# Nanobody mutations at an acidic surface of UspA

The nanobody covered a largely acidic surface of the Brevibacterium universal stress protein UspA, where β-strands met a helix and its neighbouring loops. All structures and changes in binding described here were predicted, not measured.

Target sequence: MTILIGYLPAPEGEAALRAGFAEAKLRSSAAVVINSQRRGSSGAPTEIGEDEIKRIVELGKESDVEVEVLQPDHEDDLPGTLNDLAVEYEAQLIVIGLRKRSAIGKFILGSQAQRILLEAEVPVLTAKA

Starting nanobody: EVQLVESGGGLVQPGRSLTLSCAASGFTYSSYPMTWYRQAPGKQRELVAFIGGVIPNYADSVKGRFTISRDNAKNSIYLQMNSLRPEDTALYYCAARENYRGSRSGGYGYWGQGTQVTVSS

Folding the sequences together gives this model.
């Protein structure tokens, strides 16, 4: 059993990690953390390095969750990438974070988050930053 | 150019073991999960075992008998097949996906030519 967690090095990514590891522990599941990049955006602030990968793995270990991190290139189809991984891992859940717009106190549903919610072939859990 | 070469197939008696190997070249190994498929005569190709980085997944029919592993230094994956049964007889393929563009069939993936496993008395 596996849970997929969408991750960016931002408050919404951290919310997804924490919620995802909690769910993985409750379900006795492994977790796959997905730091997916759009082709042509290499070196972007959203790409994580070895130190961040190590930190994420240690967070999973602290929760007794087996974790691995993948950094696929999704081009223009992040929901499709997540669905393919969900089939291959037999994942039961996708976890994503929502960004808060501090000026108005409301959460923003970006275009990729909206597509994931509409196109995912497994349940999606949203975590608020 | 990506190439996948399977080896290790053969004829074995029921209850015996085999180890299949799949050597990959021509792409960044750690960027793509890899899969073993098999196809028996008259049947459709089916997934046998998958491996991401370190987390595996198995078809129910082989759970507990088969183990997938990878060696990134050799760009290779392996399938340890224990307690072989006649119904495991098939042509075994390894496959790698080039990318994740919403295709579940692996239409842009890479496939080896296969290695035959025959389990018979």
């Amino acid at each position: 059993m596996t849970i997929l967690i969408g991750y960016l090095p931002a408050p919404e990514g951290e919310a997804a990690l924490r919620a995802g590891f909690a769910e993985a522990k409750l379900r006795s599941s492994a977790a796959v953390v997905i730091n997916s990049q759009r082709r042509g955006s290499s070196g972007a602030p959203t790409e994580i390095g070895e130190d961040e990968i190590k930190r994420i793995v240690e967070l999973g270990k602290e929760s007794d969750v087996e974790v691995e991190v993948l950094q696929p290139d999704h081009e223009d189809d992040l929901p499709g990438t997540l669905n393919d991984l969900a089939v291959e891992y037999e994942a039961q859940l996708i976890v994503i974070g929502l960004r808060k717009r501090s000026a108005i106190g409301k959460f923003i549903l970006g275009s990729q988050a909206q597509r994931i919610l509409l196109e995912a072939e497994v349940p999606v859990l949203t975590a608020k930053a | 150019e990506v190439q996948l070469v399977e080896s290790g197939g053969g004829l074995v008696q029921p209850g015996r073991s085999l180890t299949l190997s799949c050597a990959a070249s021509g792409f960044t190994y750690s960027s793509y999960p890899m899969t073993w498929y098999r196809q028996a005569p008259g049947k459709q190709r089916e997934l046998v075992a998958f491996i991401g980085g370190v987390i595996p997944n198995y078809a129910d029919s082989v759970k507990g008998r088969f183990t997938i592993s990878r060696d990134n230094a050799k760009n290779s994956i392996y399938l340890q097949m224990n307690s072989l049964r006649p119904e495991d007889t098939a042509l075994y393929y390894c496959a790698a996906r080039e990318n994740y563009r919403g295709s579940r069939s692996g239409g842009y993936g890479y496939w080896g030519q296969g290695t035959q496993v025959t389990v018979s008395s």

Numbering is sequential along each chain, not by an antibody scheme. At the start, the binder's CDR2 lay against target Glu68 and Tyr89, while CDR3 reached target Glu75, Asp84 and Glu88.

## Step 1: Val54Asn and Arg101Trp

With Val54Asn and Arg101Trp, the binder was predicted to hold the target far less firmly than the starting design did. Val54 had rested against target Glu68, making a backbone hydrogen bond, and Arg101 had formed a salt bridge with target Glu75 that tryptophan could not supply. No reliable complex emerged, so the new contacts were unknown.

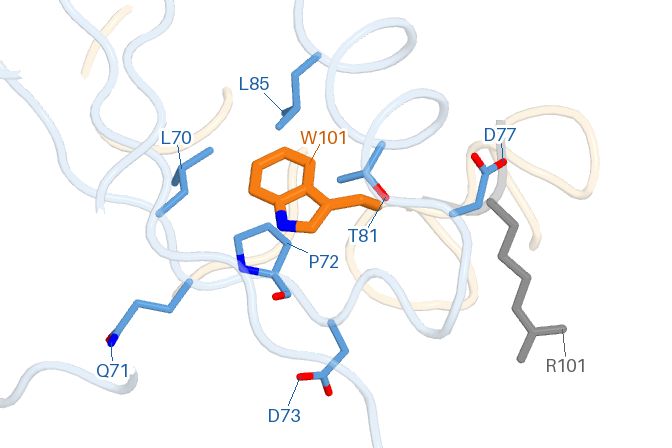
Arg101Trp overlaid on the earlier pose, with the old side chain gray, the new one orange, and target residues including Pro72 and Asp77 blue. In every panel, a dashed line is a polar contact in that particular model; the description keeps to bonds found in a majority of the models.

## Step 2: Gly52Ala and Tyr100Phe

For Gly52Ala with Tyr100Phe, the predicted outcome was a large loss of affinity. Gly52 had only grazed target Glu68 and Tyr89, while Tyr100 had hydrogen-bonded to target Glu88. The added methyl or the missing hydroxyl may have been responsible, but the variant could not be placed with confidence.

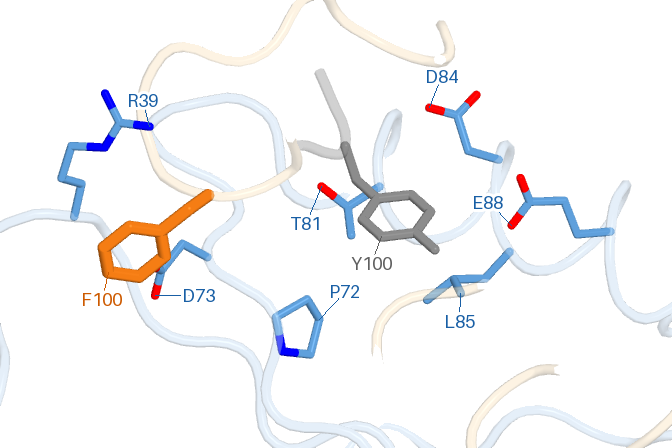
Tyr100Phe overlaid on the earlier pose, near target Asp84, Leu85 and Glu88.

## Step 3: Gly52Arg and Ser103Trp

Gly52Arg with Ser103Trp was likely a major setback. Ser103 had made no steady contact, and arginine may have been too bulky for the glycine's place, despite the favorable charge of target Glu68. The binding geometry was uncertain.

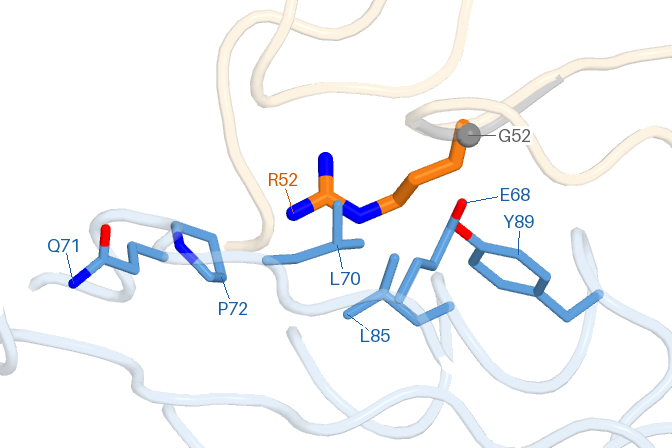
Gly52Arg overlaid on the earlier pose, near target Glu68, Leu70 and Tyr89.

## Step 4: Glu98Ser and Ser103Pro

In the Glu98Ser and Ser103Pro variant, predicted recognition was far poorer than in the best design so far. Neither original residue had touched the target consistently, so contacts did not explain the loss of a credible pose. Proline may have distorted CDR3.

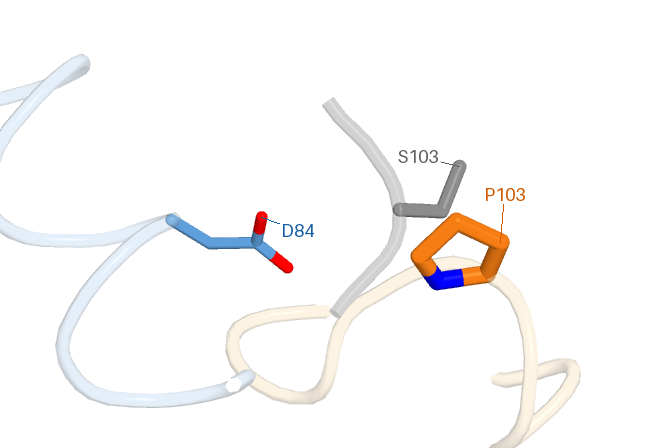
Ser103Pro beside target Asp84.

## Step 5: Pro33Arg and Ile55Tyr

The Pro33Arg and Ile55Tyr variant showed much poorer modelled binding, with no dependable placement. Pro33 in CDR1 had just brushed target Leu70 and Glu88, whereas Ile55 had nestled among target Ala30, Glu66, Glu68 and Tyr89. A tyrosine ring may not have fitted that niche.

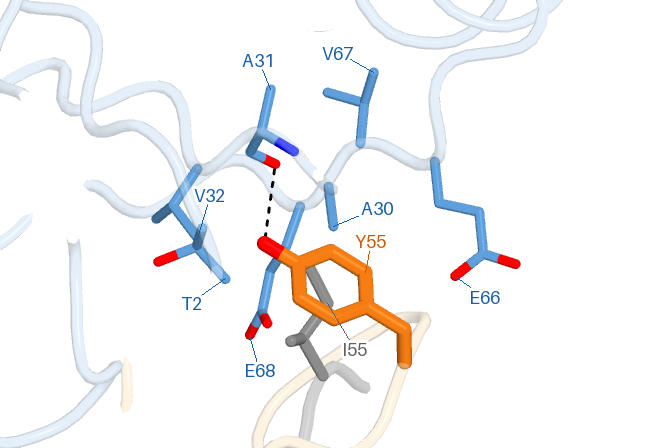
Ile55Tyr near target Ala30, Glu66 and Glu68.

## Step 6: Gly53Phe and Ile55Val

Gly53Phe and Ile55Val yielded a binder expected to be far looser, and its pose was unresolved. Both original residues had made backbone hydrogen bonds to target Glu68. The added ring could have disturbed this pairing, or the shorter valine could have underfilled the isoleucine's niche.

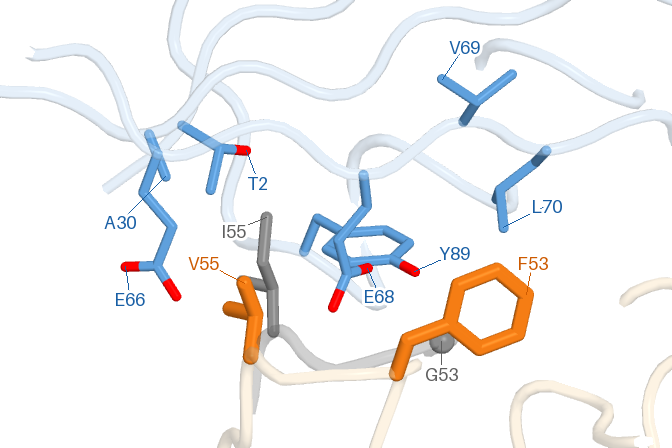
Gly53Phe and Ile55Val near target Ala30, Glu68 and Leu70.

## Step 7: Gly52Arg and Tyr100Thr

With Gly52Arg and Tyr100Thr, the binder's computed hold was much weaker, and no convincing complex formed. Bulk again replaced Gly52, and threonine was probably too small to cover target Pro72, Thr81, Asp84 and Leu85 as Tyr100 had.

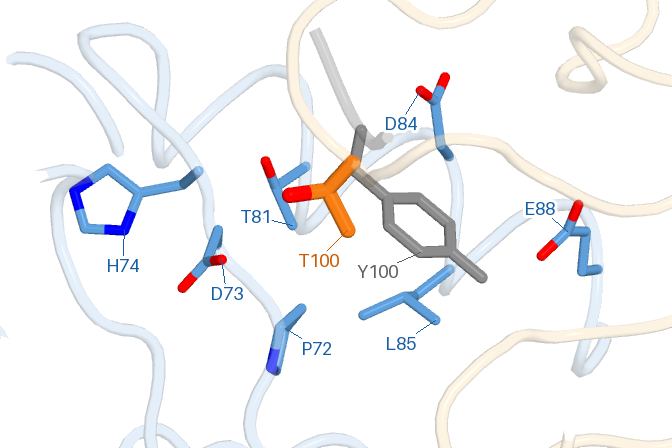
Tyr100Thr overlaid on the earlier pose, near target Pro72, Thr81 and Leu85.

## Step 8: Ile55Lys and Arg101Tyr

For Ile55Lys with Arg101Tyr, predicted affinity fell steeply. Lysine put a charge where isoleucine had provided nonpolar packing, and tyrosine gave up the salt bridge to target Glu75. Either could have mattered, but there was no trustworthy structure to inspect.

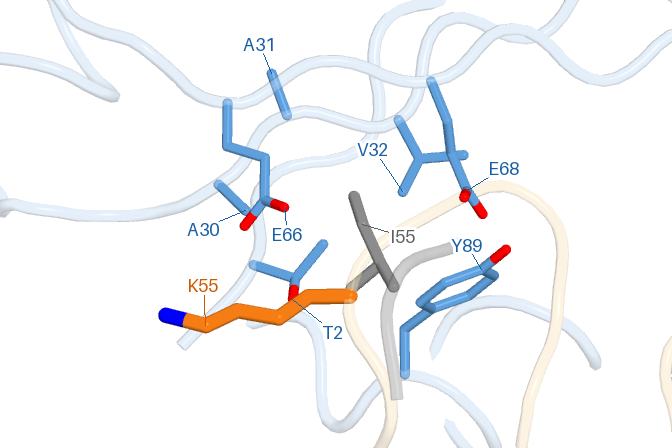
Ile55Lys overlaid on the earlier pose, near target Ala30, Glu66 and Tyr89.

## Step 9: Gly53Asn and Tyr100Arg

Gly53Asn with Tyr100Arg was likely a severe setback, leaving the binder's position in doubt. Asparagine added a polar side chain beside target Glu68. Arginine matched the nearby target acids in charge, but may have been a poor substitute for an aromatic ring against target Pro72 and Leu85.

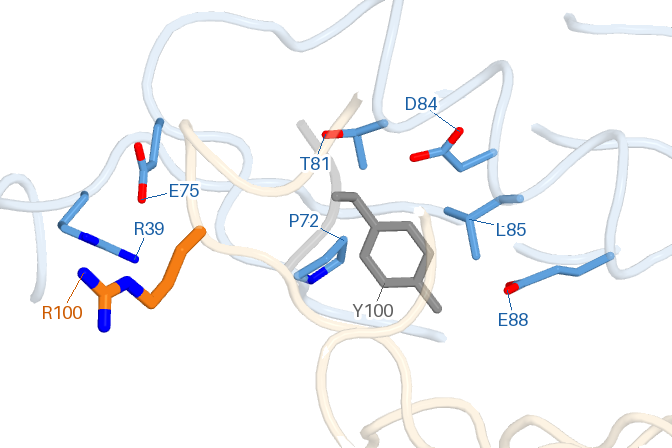
Tyr100Arg overlaid on the earlier pose, near target Pro72, Asp84 and Glu88.

## Step 10: Phe50Tyr and Arg101Trp

In the Phe50Tyr and Arg101Trp variant, modelled recognition was far below that of the best design so far, with no settled pose. Phe50 had leaned on target Glu88 and Tyr89, where an extra hydroxyl may have been hard to bury. The charge that paired with target Glu75 was also removed.

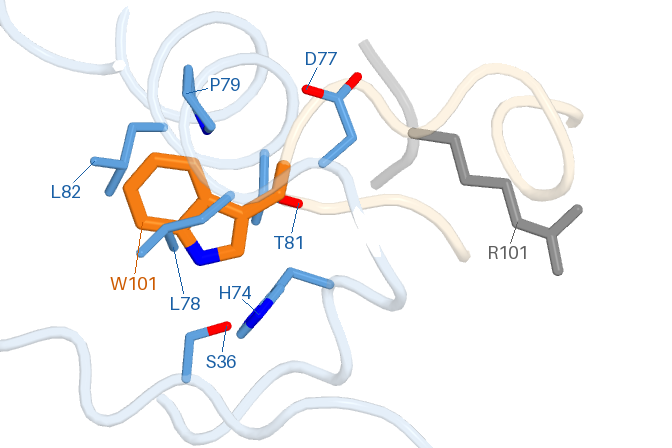
Arg101Trp overlaid on the earlier pose, near target His74, Asp77 and Thr81.

## Step 11: Arg101Trp and Arg104Tyr

The Arg101Trp and Arg104Tyr variant showed much poorer predicted binding and could not be positioned reliably. Arg104 had no lasting contact, but removing two positive charges, including the partner of target Glu75, plausibly weakened attraction to this acidic surface. The starting nanobody remained the best design so far.

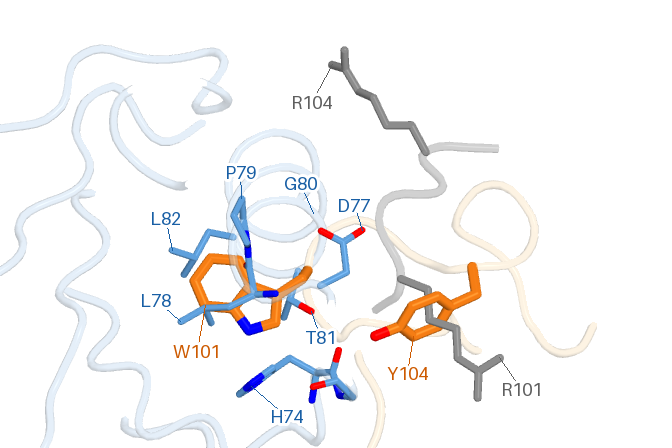
Arg101Trp and Arg104Tyr overlaid on the earlier pose, near target Glu75, Asp77 and Pro79.

## Step 12: Ser31Thr and Gly109Tyr

Ser31Thr and Gly109Tyr yielded a binder predicted to be tighter, and both mutations were carried forward. Position 31 in CDR1 made no steady contact before or after. Gly109 in CDR3 had made none either, but Tyr109 reached target Glu88 with a hydrogen bond. A hydroxyl suits a carboxylate, making this the likelier cause, although it was not tested alone. Meanwhile, binder Arg97 and Arg101 stopped packing against target Glu88 and Glu75, respectively, and Arg101 no longer sat near the like-charged target Arg39.

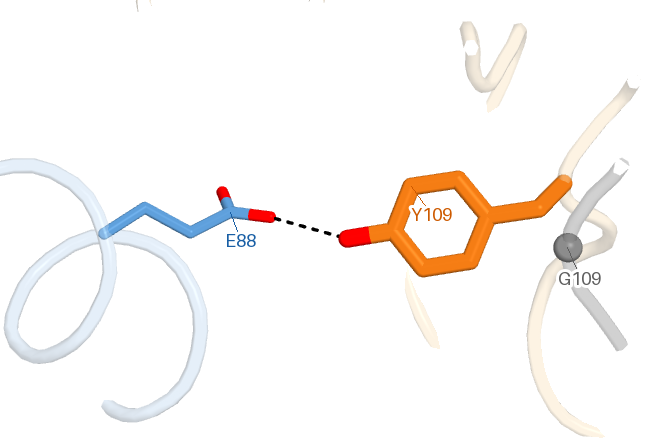
Gly109Tyr beside target Glu88.

## Step 13: Gly53Leu and Gly102Ser

With Gly53Leu and Gly102Ser, the binder was predicted to hold the target more firmly, and both mutations joined the best design so far. Leu53 kept the backbone hydrogen bond to target Glu68 and laid its nonpolar side chain against Glu68 and Leu70. Where Gly102 had only skimmed target Asp77, Ser102 hydrogen-bonded to it and packed against both it and target Gly80.

Binder Tyr100 traded packing against target Thr81 for a backbone hydrogen bond, and binder Ser103 gained one to target Asp84. Less favorably, framework Asp60 came near target Glu90. Either mutation could have driven the gain.

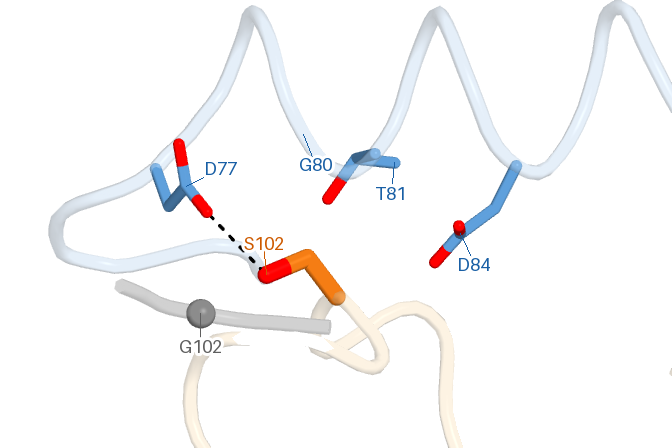
Gly102Ser, with the old binder overlaid on the new pose, near target Asp77, Gly80, Thr81 and Asp84.

## Step 14: Gly52Asp and Arg104Leu

For Gly52Asp with Arg104Leu, the prediction was a large loss of affinity, without a credible complex. In the best design so far, Arg104 now formed salt bridges with target Asp77 and Glu119, despite lying near target Arg115. Leucine could make neither bridge, and Asp52 risked repelling target Glu68.

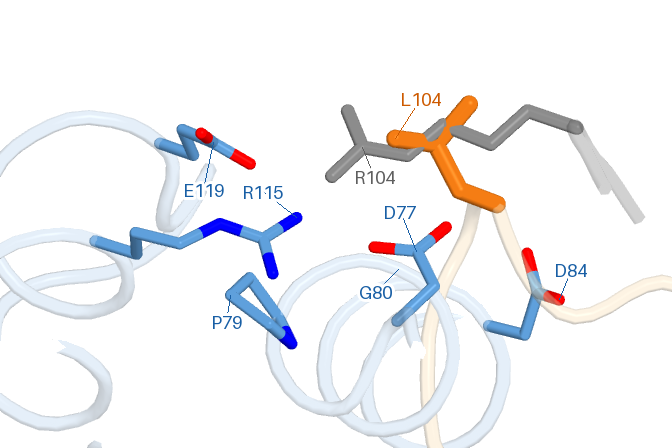
Arg104Leu overlaid on the earlier pose, near target Asp77, Arg115 and Glu119.

## Step 15: Leu53Ile and Tyr109Asp

Leu53Ile with Tyr109Asp was likely a setback and was not kept. Ile53 preserved leucine's contacts with target Glu68 and Leu70, but Asp109 lost the hydrogen bond to target Glu88, suggesting that the short, acidic replacement was the costlier one. Binder Arg97 also lost its salt bridge to target Asp84, while binder Tyr100 and Ser102 lost their respective hydrogen bonds to target Thr81 and Asp77.

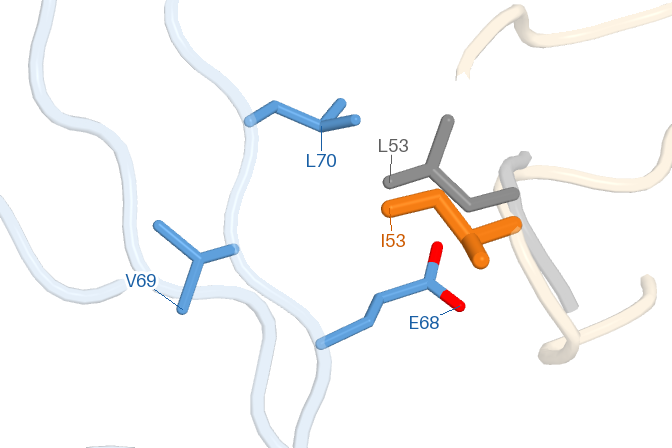
Leu53Ile near target Glu68, Val69 and Leu70.

## Step 16: Arg97Tyr and Tyr100Asn

In the Arg97Tyr and Tyr100Asn variant, computed recognition was far poorer than in the best design so far. Arg97 had bridged target Asp84 and Glu88, and Tyr100 had by then settled against target Leu70 and Pro72. Losing the charge, the ring or both probably explained why no secure pose was found.

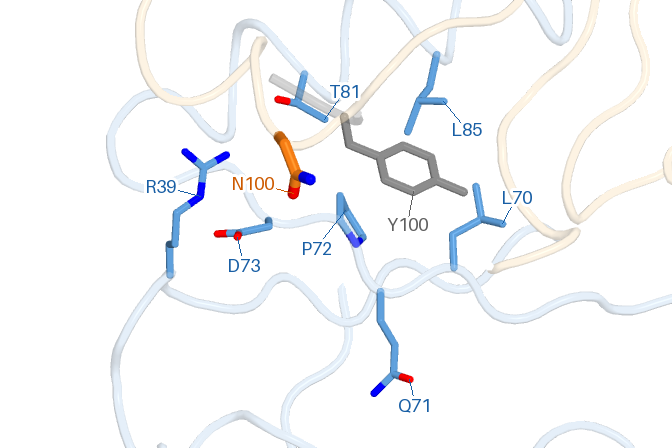
Tyr100Asn overlaid on the earlier pose, near target Leu70, Pro72 and Thr81.

## Step 17: Asn57Asp and Arg104Gln

The Asn57Asp and Arg104Gln variant showed much poorer predicted binding, with its placement unclear. Asn57 had hydrogen-bonded to the backbone of target Glu88 and touched target Tyr89. Aspartate lacked the amide donor and added negative charge, while neutral glutamine could not replace the salt bridges to target Asp77 and Glu119. Both changes may have contributed.

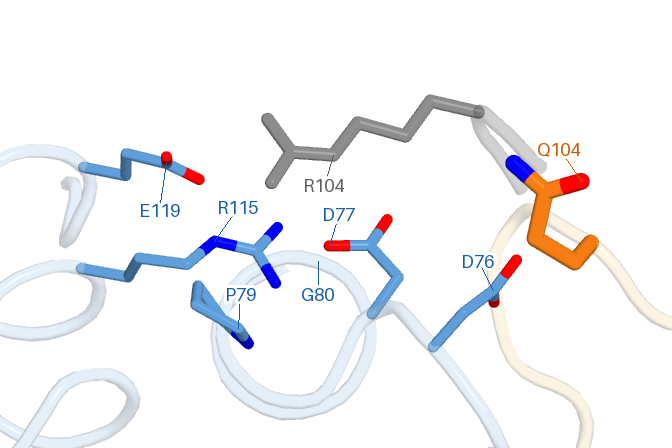
Arg104Gln overlaid on the earlier pose, near target Asp77, Arg115 and Glu119.

## Ser31Thr, Gly53Leu, Gly102Ser and Gly109Tyr together

The best design overall came from step 13. It carried these four mutations and was predicted to bind far better than the start.

Final sequence: EVQLVESGGGLVQPGRSLTLSCAASGFTYSTYPMTWYRQAPGKQRELVAFIGLVIPNYADSVKGRFTISRDNAKNSIYLQMNSLRPEDTALYYCAARENYRSSRSGGYYYWGQGTQVTVSS

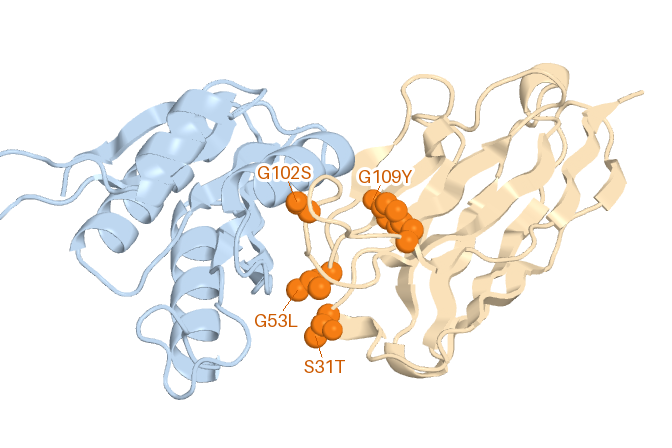
The whole final complex, with the target pale blue, the binder pale orange and the side chains that differ from the start as orange spheres.

## What the predictions favored

In CDR2, the predictions favored backbone hydrogen bonds from positions 53 to 55 to target Glu68, supported by aliphatic side chains: Leu53 against target Leu70, and Ile55 against target Ala30 and Tyr89. Beside them, the ring of Phe50 and the neutral amide of Asn57 met target Glu88 and Tyr89.

In CDR3, they favored positive charges and hydroxyls facing the target's acids. Arg97 paired with target Asp84 and Glu88, and Arg104 with target Asp77 and Glu119. Ser102, Ser103 and Tyr109 hydrogen-bonded to target Asp77, Asp84 and Glu88, respectively, while Tyr100 supplied aromatic packing.

Because mutations always came in pairs, cautions about single positions remained inferences. The predictions favored keeping Gly52, Ile55 and Tyr100 unchanged, retaining the CDR3 arginines, and avoiding new acidic side chains facing this already acidic surface.